# Reading a minibinder interface on IscA

A tyrosine on a β-strand, with two phenylalanines nearby, marks this binding site on the bacterial iron-binding protein IscA. An 85-residue minibinder was varied against it, each variant being built on the best design so far, called the working design. All structures and binding effects described here were predicted by computation, and none was measured.

Target sequence: MAISLTESAADRVREYLDRRGAGVGLRLGVKKTGCSGFAYVINYADDVCPDDVVFEHRAVKIVVDKGSLPLIDGTEVDFVRQGLNEAFKFRNPNVKGECGCGESFNV

Starting binder: DNYPYDVQIEVFIGDQLYFVIAASFRDAMYVARQFVRENPGRIVVVIRFEGDNFRVYVIFPDGRVRRFIERTYEDALRIVRRYLQ

This is the structural model for those sequences.
Amino acid sequence: MAISLTESAADRVREYLDRRGAGVGLRLGVKKTGCSGFAYVINYADDVCPDDVVFEHRAVKIVVDKGSLPLIDGTEVDFVRQGLNEAFKFRNPNVKGECGCGESFNV
Amino acid sequence: DNYPYDVQIEVFIGDQLYFVIAASFRDAMYVARQFVRENPGRIVVVIRFEGDNFRVYVIFPDGRVRRFIERTYEDALRIVRRYLQ
């Protein structure tokens, strides 16, 4: 049971924290989006709260509240640059196959 | 095969920056409005890169939204700083 980062994601987080001059790591969680969906929520953690679980990978602390952990345990966080797009990606083993929702007809 | 969580917005509130990754802009903004509800009296500013522009949404505590389109991230951040409390 752990959260991991690719080297790209770890580099991005370390770079940001260095420029910001503050923060202890990356906070990762989820929020519900209405129906049965949810969204990933990331910010740069300033503190660790009593209900947090802390992982460390590639010299980055990863802070997760206990409520989010069952949904995202085992996730690898990546950071991807493709053309003008820069985004965090989440490879979550708890999320099996998708039904092709959203914009699946656009390759 | 699809990566269904391909919409990212940046949400600014107070001195915090959050990245929200969701399956749609509607879902991402649903989360942004949760931030507004969880932080009474605070303005929330959202930045989204789309169509080679940075779209900025300023969400007031009463739910009103003001919209801007900026060519650069730096210009979008100037709007953030203008409204940030």

In the starting model, the binder's second strand paired with a target strand, binder F19 and I21 forming backbone hydrogen bonds with target I42 and Y40. The binder's first helix lay along target K31 to G34, while its first and third strands reached target L84 to F88. Mutations always refer to the binder.

## 1. Q8S + A22V

Predicted binding was weaker. Binder Q8, in the first strand, had hydrogen-bonded to the backbone of target E86 and F88, whereas the shorter serine only grazed that segment. Valine at 22 fitted more closely against target A39, but binder V31 lost target K31. The missing hydrogen bonds were a plausible cause, and the starting design was retained.

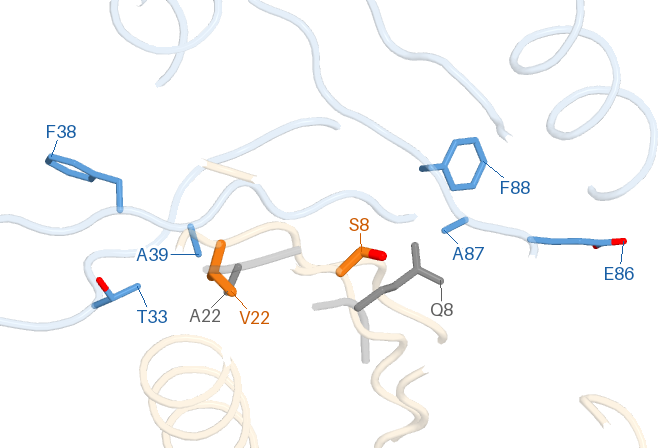
Q8S + A22V near target A39, E86, A87 and F88, with old side chains in gray, new ones in orange and target residues in blue. Throughout, dashed lines are the polar contacts of just the one model drawn; the text goes by what most predictions agree on, which may be fewer bonds.

## 2. F19L + I21L

This variant ranked lower than the starting design and was dropped. Both leucines preserved the strand pairing, but position 19 lost its side-chain contact with target Y44, and position 21 with target Y40. Binder Q8 also lost its hydrogen bonds. Similar hydrophobicity apparently did not make up for a change in shape.

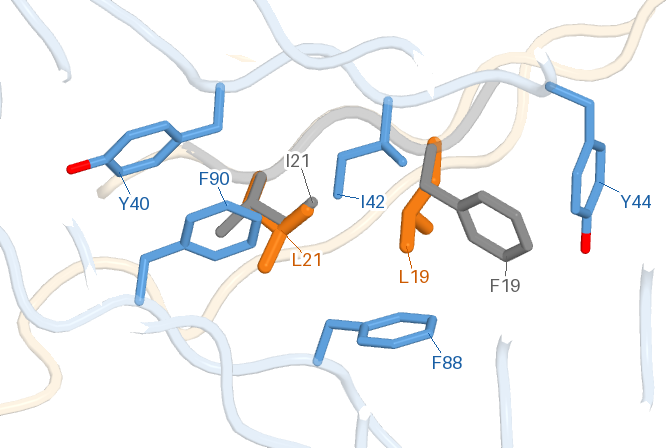
F19L + I21L beside target Y40, I42, Y44, F88 and F90.

## 3. A22R + D27A

The modelled interface deteriorated sharply. Alanine 22 had just brushed target A39, whereas arginine stretched to target Y40 and F90. Helix position 27 still touched target T33. The binder settled into a different position, separating its Y5 from target Y40 and its F19 from target Y44. Bulk on the pairing strand may have forced the move, and neither mutation was kept.

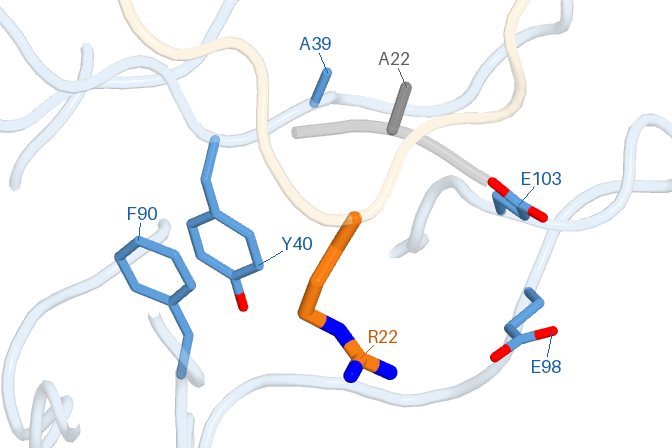
A22R with target A39, Y40, F90 and E103.

## 4. Y18I + I21S

The pair brought a predicted gain and became the working design. Isoleucine 18 kept contact with target N43 but gave up V41. Serine 21 retained the backbone bond to target Y40 and contact with F90, while easing off the Y40 side chain.

Further along the strand, binder Q16 now met target Y44, and binder L17 made a backbone hydrogen bond to target Y16. Binder Q8 lost its bond to target E86 but nestled against F88. Smaller side chains may have let the strand seat better, though the credit could not be divided between them.

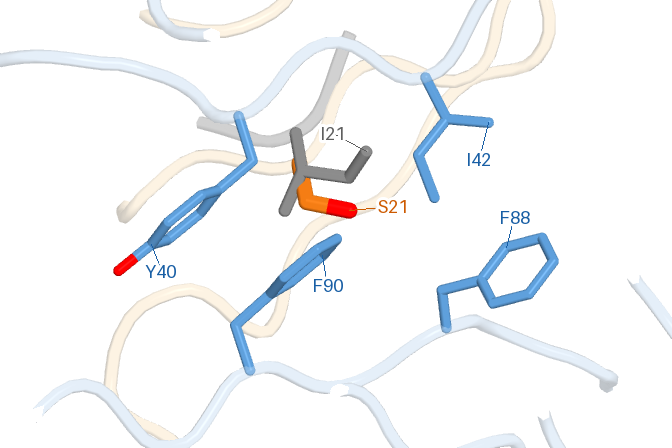
I21S among target Y40, I42, F88 and F90.

## 5. Q16M + S21N

A large predicted loss followed, so the working design stood. Methionine 16 failed to hold glutamine's contact with target Y44, and binder L17 lost its bond to target Y16. Asparagine 21 actually added contact with target Y40 and a hydrogen bond to the F88 backbone. Those additions did not compensate, perhaps because the start of the strand had loosened.

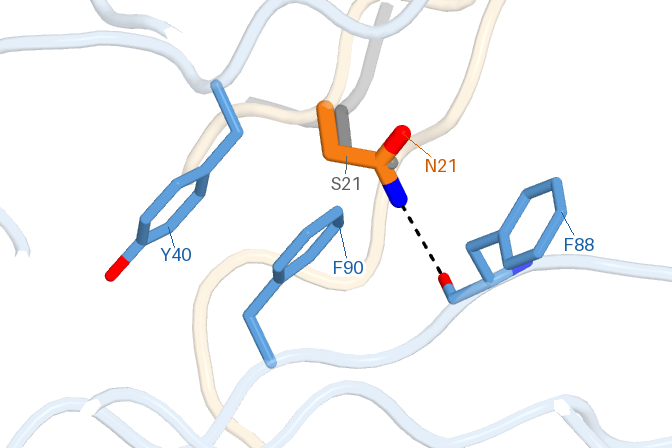
S21N next to target Y40, F88 and F90.

## 6. I18Y + R71H

The modelled interface deteriorated. Restoring tyrosine 18 recovered target V41, but binder Q16 and L17 lost their hold on target Y44 and Y16. Loop position 71 only skimmed target L84 with either side chain. This near-reversal suggested that isoleucine helped seat the strand, and I18 stayed.

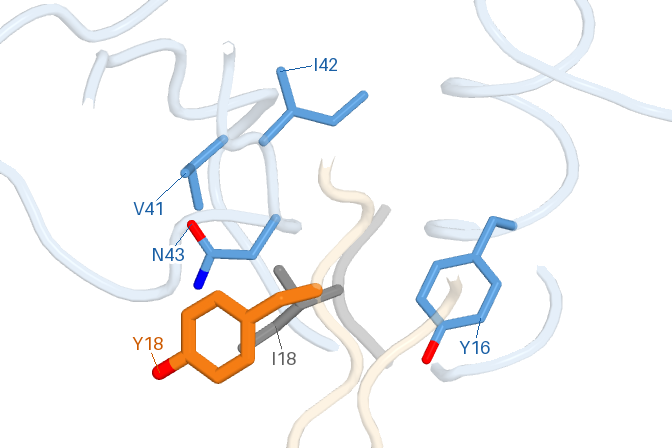
I18Y alongside target Y16, V41, I42 and N43.

## 7. Y5Q + L17I

Predicted binding was weaker, and the variant was set aside. Y5, in the binder's N-terminal loop, had rested against target Y40 and F105; glutamine left both and only grazed K89. Isoleucine 17 still touched target Y16 but without the backbone bond, and the binder moved on the target. Losing the aromatic ring or introducing β-branching could have been responsible.

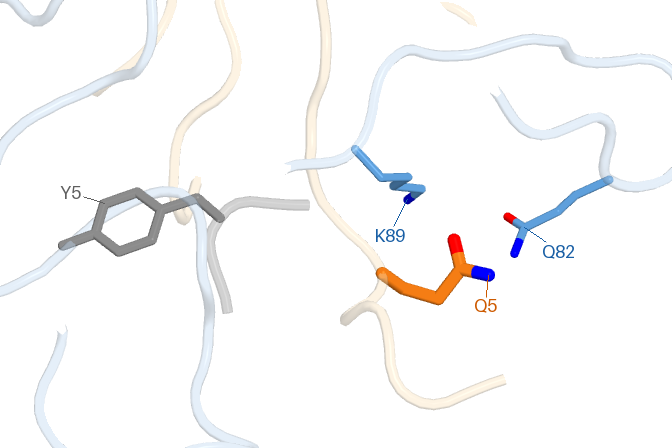
Y5Q near target Q82 and K89, with the old binder overlaid on the new pose.

## 8. D6S + S21A

The ranking was essentially unchanged, and the working design was kept. Loop residue D6 had only a marginal contact with target K89 to lose. Alanine 21 reproduced serine's backbone bond to target Y40 and its contact with F90, suggesting that small size mattered more there than the hydroxyl.

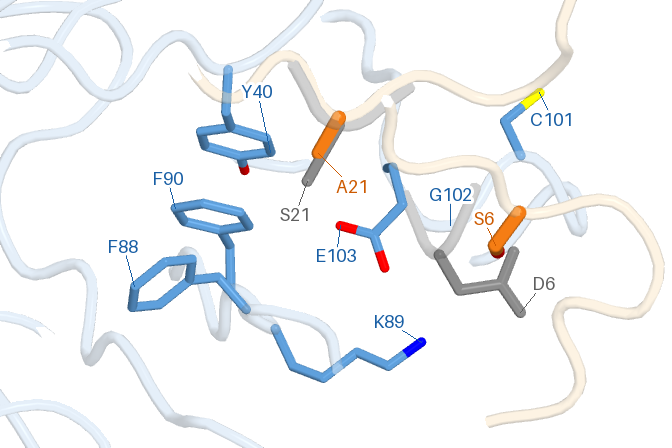
D6S + S21A with target Y40, F88, K89 and F90.

## 9. F35N + F49S

These mutations were predicted to destabilize the complex severely and were discarded. Helix residue F35 had covered target K31 and V41, while asparagine scarcely reached K31. On the third strand, F49 had lain against target L84 and N85; serine offered only a hydrogen bond to N85. Small polar groups probably could not replace the nonpolar surface buried by the rings.

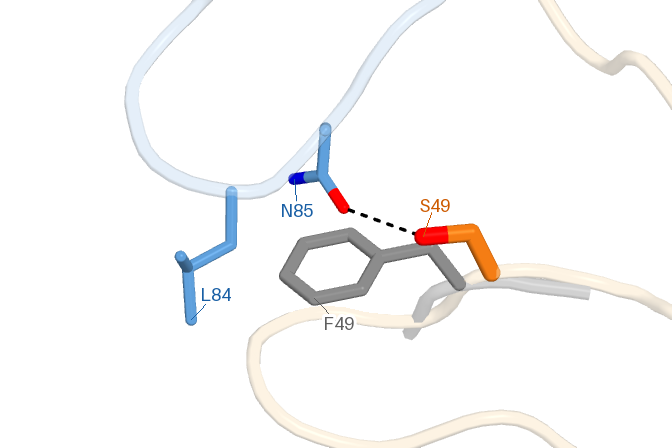
F49S facing target L84 and N85.

## 10. Q8D + F35L

The variant ranked far below the working design. Aspartate 8 formed a salt bridge with target K89 but lost F88, including the backbone hydrogen bond, which a carboxylate cannot donate. Leucine 35 kept target K31 but not V41. Binder Q16 and L17 also lost interactions, and the new charge pair did not offset these changes.

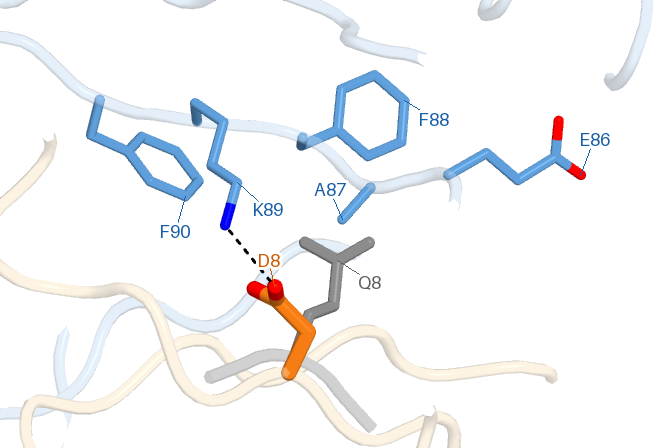
Q8D beside target A87, F88 and K89.

## 11. Q8L + D27R

Predicted binding was much weaker, and neither change was carried forward. Leucine 8 touched target A87 but had no side-chain donor for the F88 backbone. Arginine 27 kept target T33 and added a salt bridge to E103. As in the previous variant, a new salt bridge came with the loss of binder Q16's contact with target Y44 and binder L17's bond to target Y16.

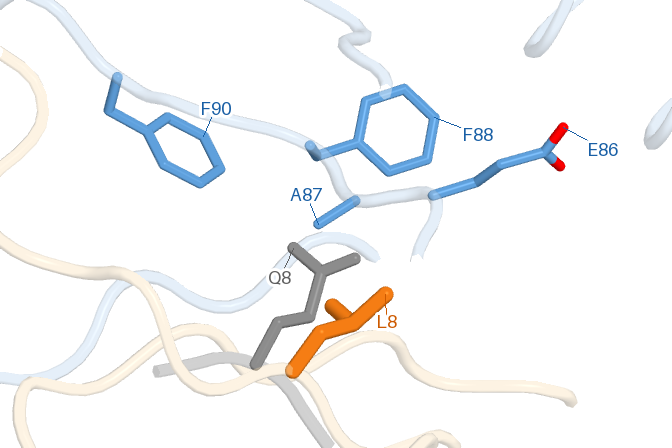
Q8L near target E86, A87, F88 and F90.

## 12. S21L + F49H

The result was a large predicted loss, leaving the working design in place. Leucine 21 added contact with target F88, while binder Q8 lost its close fit against that residue, possibly through crowding. Histidine 49 hydrogen-bonded to target N85 but, like serine before it, abandoned L84. Either mutation could have contributed.

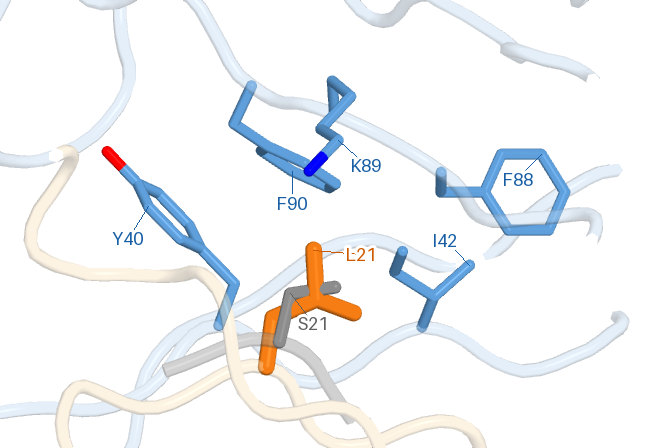
S21L among target Y40, I42, F88 and F90.

## 13. Q16R + N53R

Predicted binding was stronger, and this became the working design. Glutamine 16 had simply leaned against target Y44. Arginine kept that contact, hydrogen-bonded to target N43 and the Y44 backbone, and formed a salt bridge with D46. It also approached the like-charged target R20, but binder D15 now paired with that residue, perhaps easing the repulsion.

The salt bridge between binder E38 and target K31 disappeared. Position 53, on the fourth strand, made no lasting target contact before or after, so R16 was the likelier source of the gain.

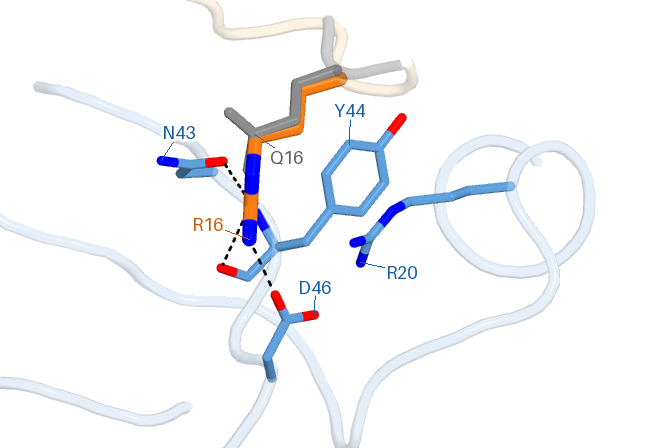
Q16R with target R20, N43, Y44 and D46.

## 14. A23R + F54W

There was no appreciable predicted change, and the pair was not adopted. Loop position 23 stayed clear of the target with either residue. Tryptophan 54 lost phenylalanine's contact with target L84, while binder Y3 traded a hydrogen bond to target R91 for one to the F90 backbone. The contact at 54 appeared dispensable or easily offset.

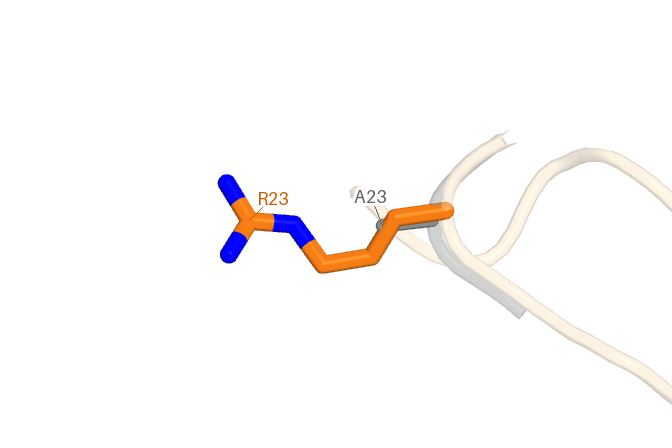
A23R, with no target residue close enough to be drawn.

## 15. Y5F + Y30D

This variant ranked about level with the working design, which was retained. Phenylalanine 5 kept target Y40 and V95 and added F38 and F105, suggesting that the ring mattered more than the hydroxyl. In the helix, aspartate 30 only brushed target T33 and G34, where tyrosine had fitted closely. Both changes may have been neutral, or they may have cancelled.

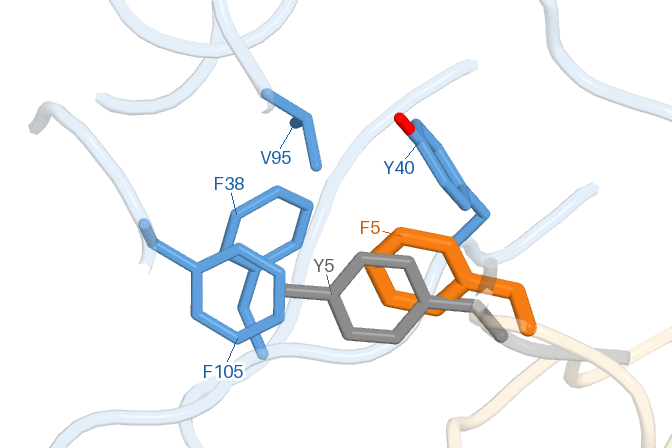
Y5F amid target F38, Y40, V95 and F105.

## 16. R16L + F35S

The modelled interface deteriorated greatly, and the variant was dropped. Leucine 16 lost arginine's entire network with target N43, Y44 and D46, and binder D15 parted from target R20. Serine 35 reached neither target K31 nor V41. With both a polar anchor and a nonpolar patch removed, their separate costs remained unknown.

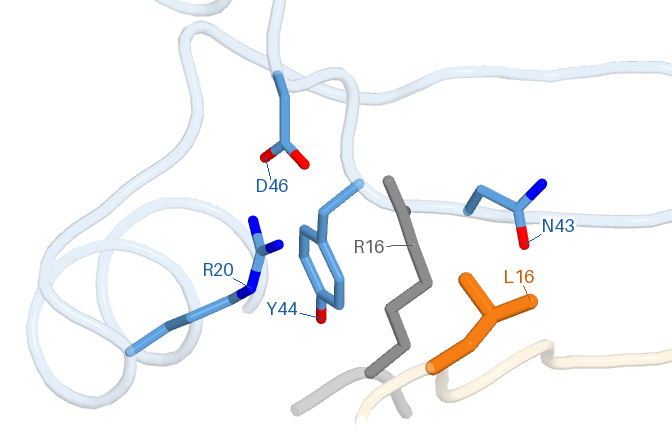
R16L near target R20, N43, Y44 and D46.

## 17. Y3H + F35R

The pair was predicted to destabilize the complex and was not kept. Loop residue Y3 had contacted target K89, R91, G102 and E103, hydrogen-bonding to R91; histidine only grazed E103. Arginine 35 left target K31 and V41 and barely reached N43. Its positive charge was probably a poor match for the neighbouring lysine.

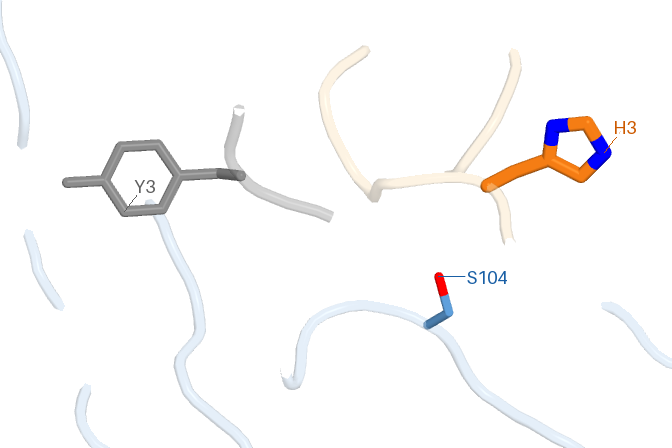
Y3H near target S104, with the old binder overlaid on the new pose.

## The resulting design

The best design overall was variant 13, carrying Q16R + Y18I + I21S + N53R. It ranked far above the start, and its interface was predicted with confidence.

Final binder: DNYPYDVQIEVFIGDRLIFVSAASFRDAMYVARQFVRENPGRIVVVIRFEGDRFRVYVIFPDGRVRRFIERTYEDALRIVRRYLQ

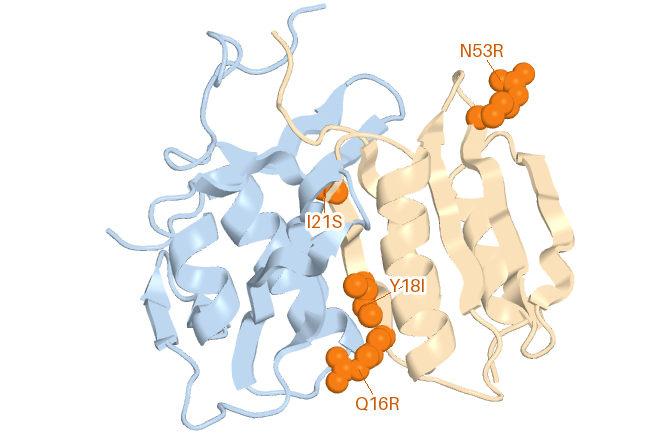
The final complex, with the target in pale blue, the binder in pale orange and side chains that differ from the start as orange spheres.

## What IscA wants from a binder

Because mutations came in pairs, these preferences are inferences. The predictions favored a binder strand paired with target Y40 and I42, carrying a small residue, serine or alanine, at 21, phenylalanine at 19 and isoleucine rather than tyrosine at 18. At the start of that strand they favored leucine at 17, bonded to target Y16, and arginine at 16, reaching target N43, Y44 and D46.

Around the strand, they favored glutamine at binder position 8 for the target F88 backbone, phenylalanine at 35 over target K31 and V41, and phenylalanine at 49 against target L84. In the N-terminal loop, they favored tyrosine at 3 beside target R91 and an aromatic ring at 5 beside target Y40.

The predictions argued against nonpolar residues at binder position 16, larger ones at 21 or 22, and replacing Q8, F35 or F49. New salt bridges or hydrogen bonds did not rescue variants that gave up those anchors.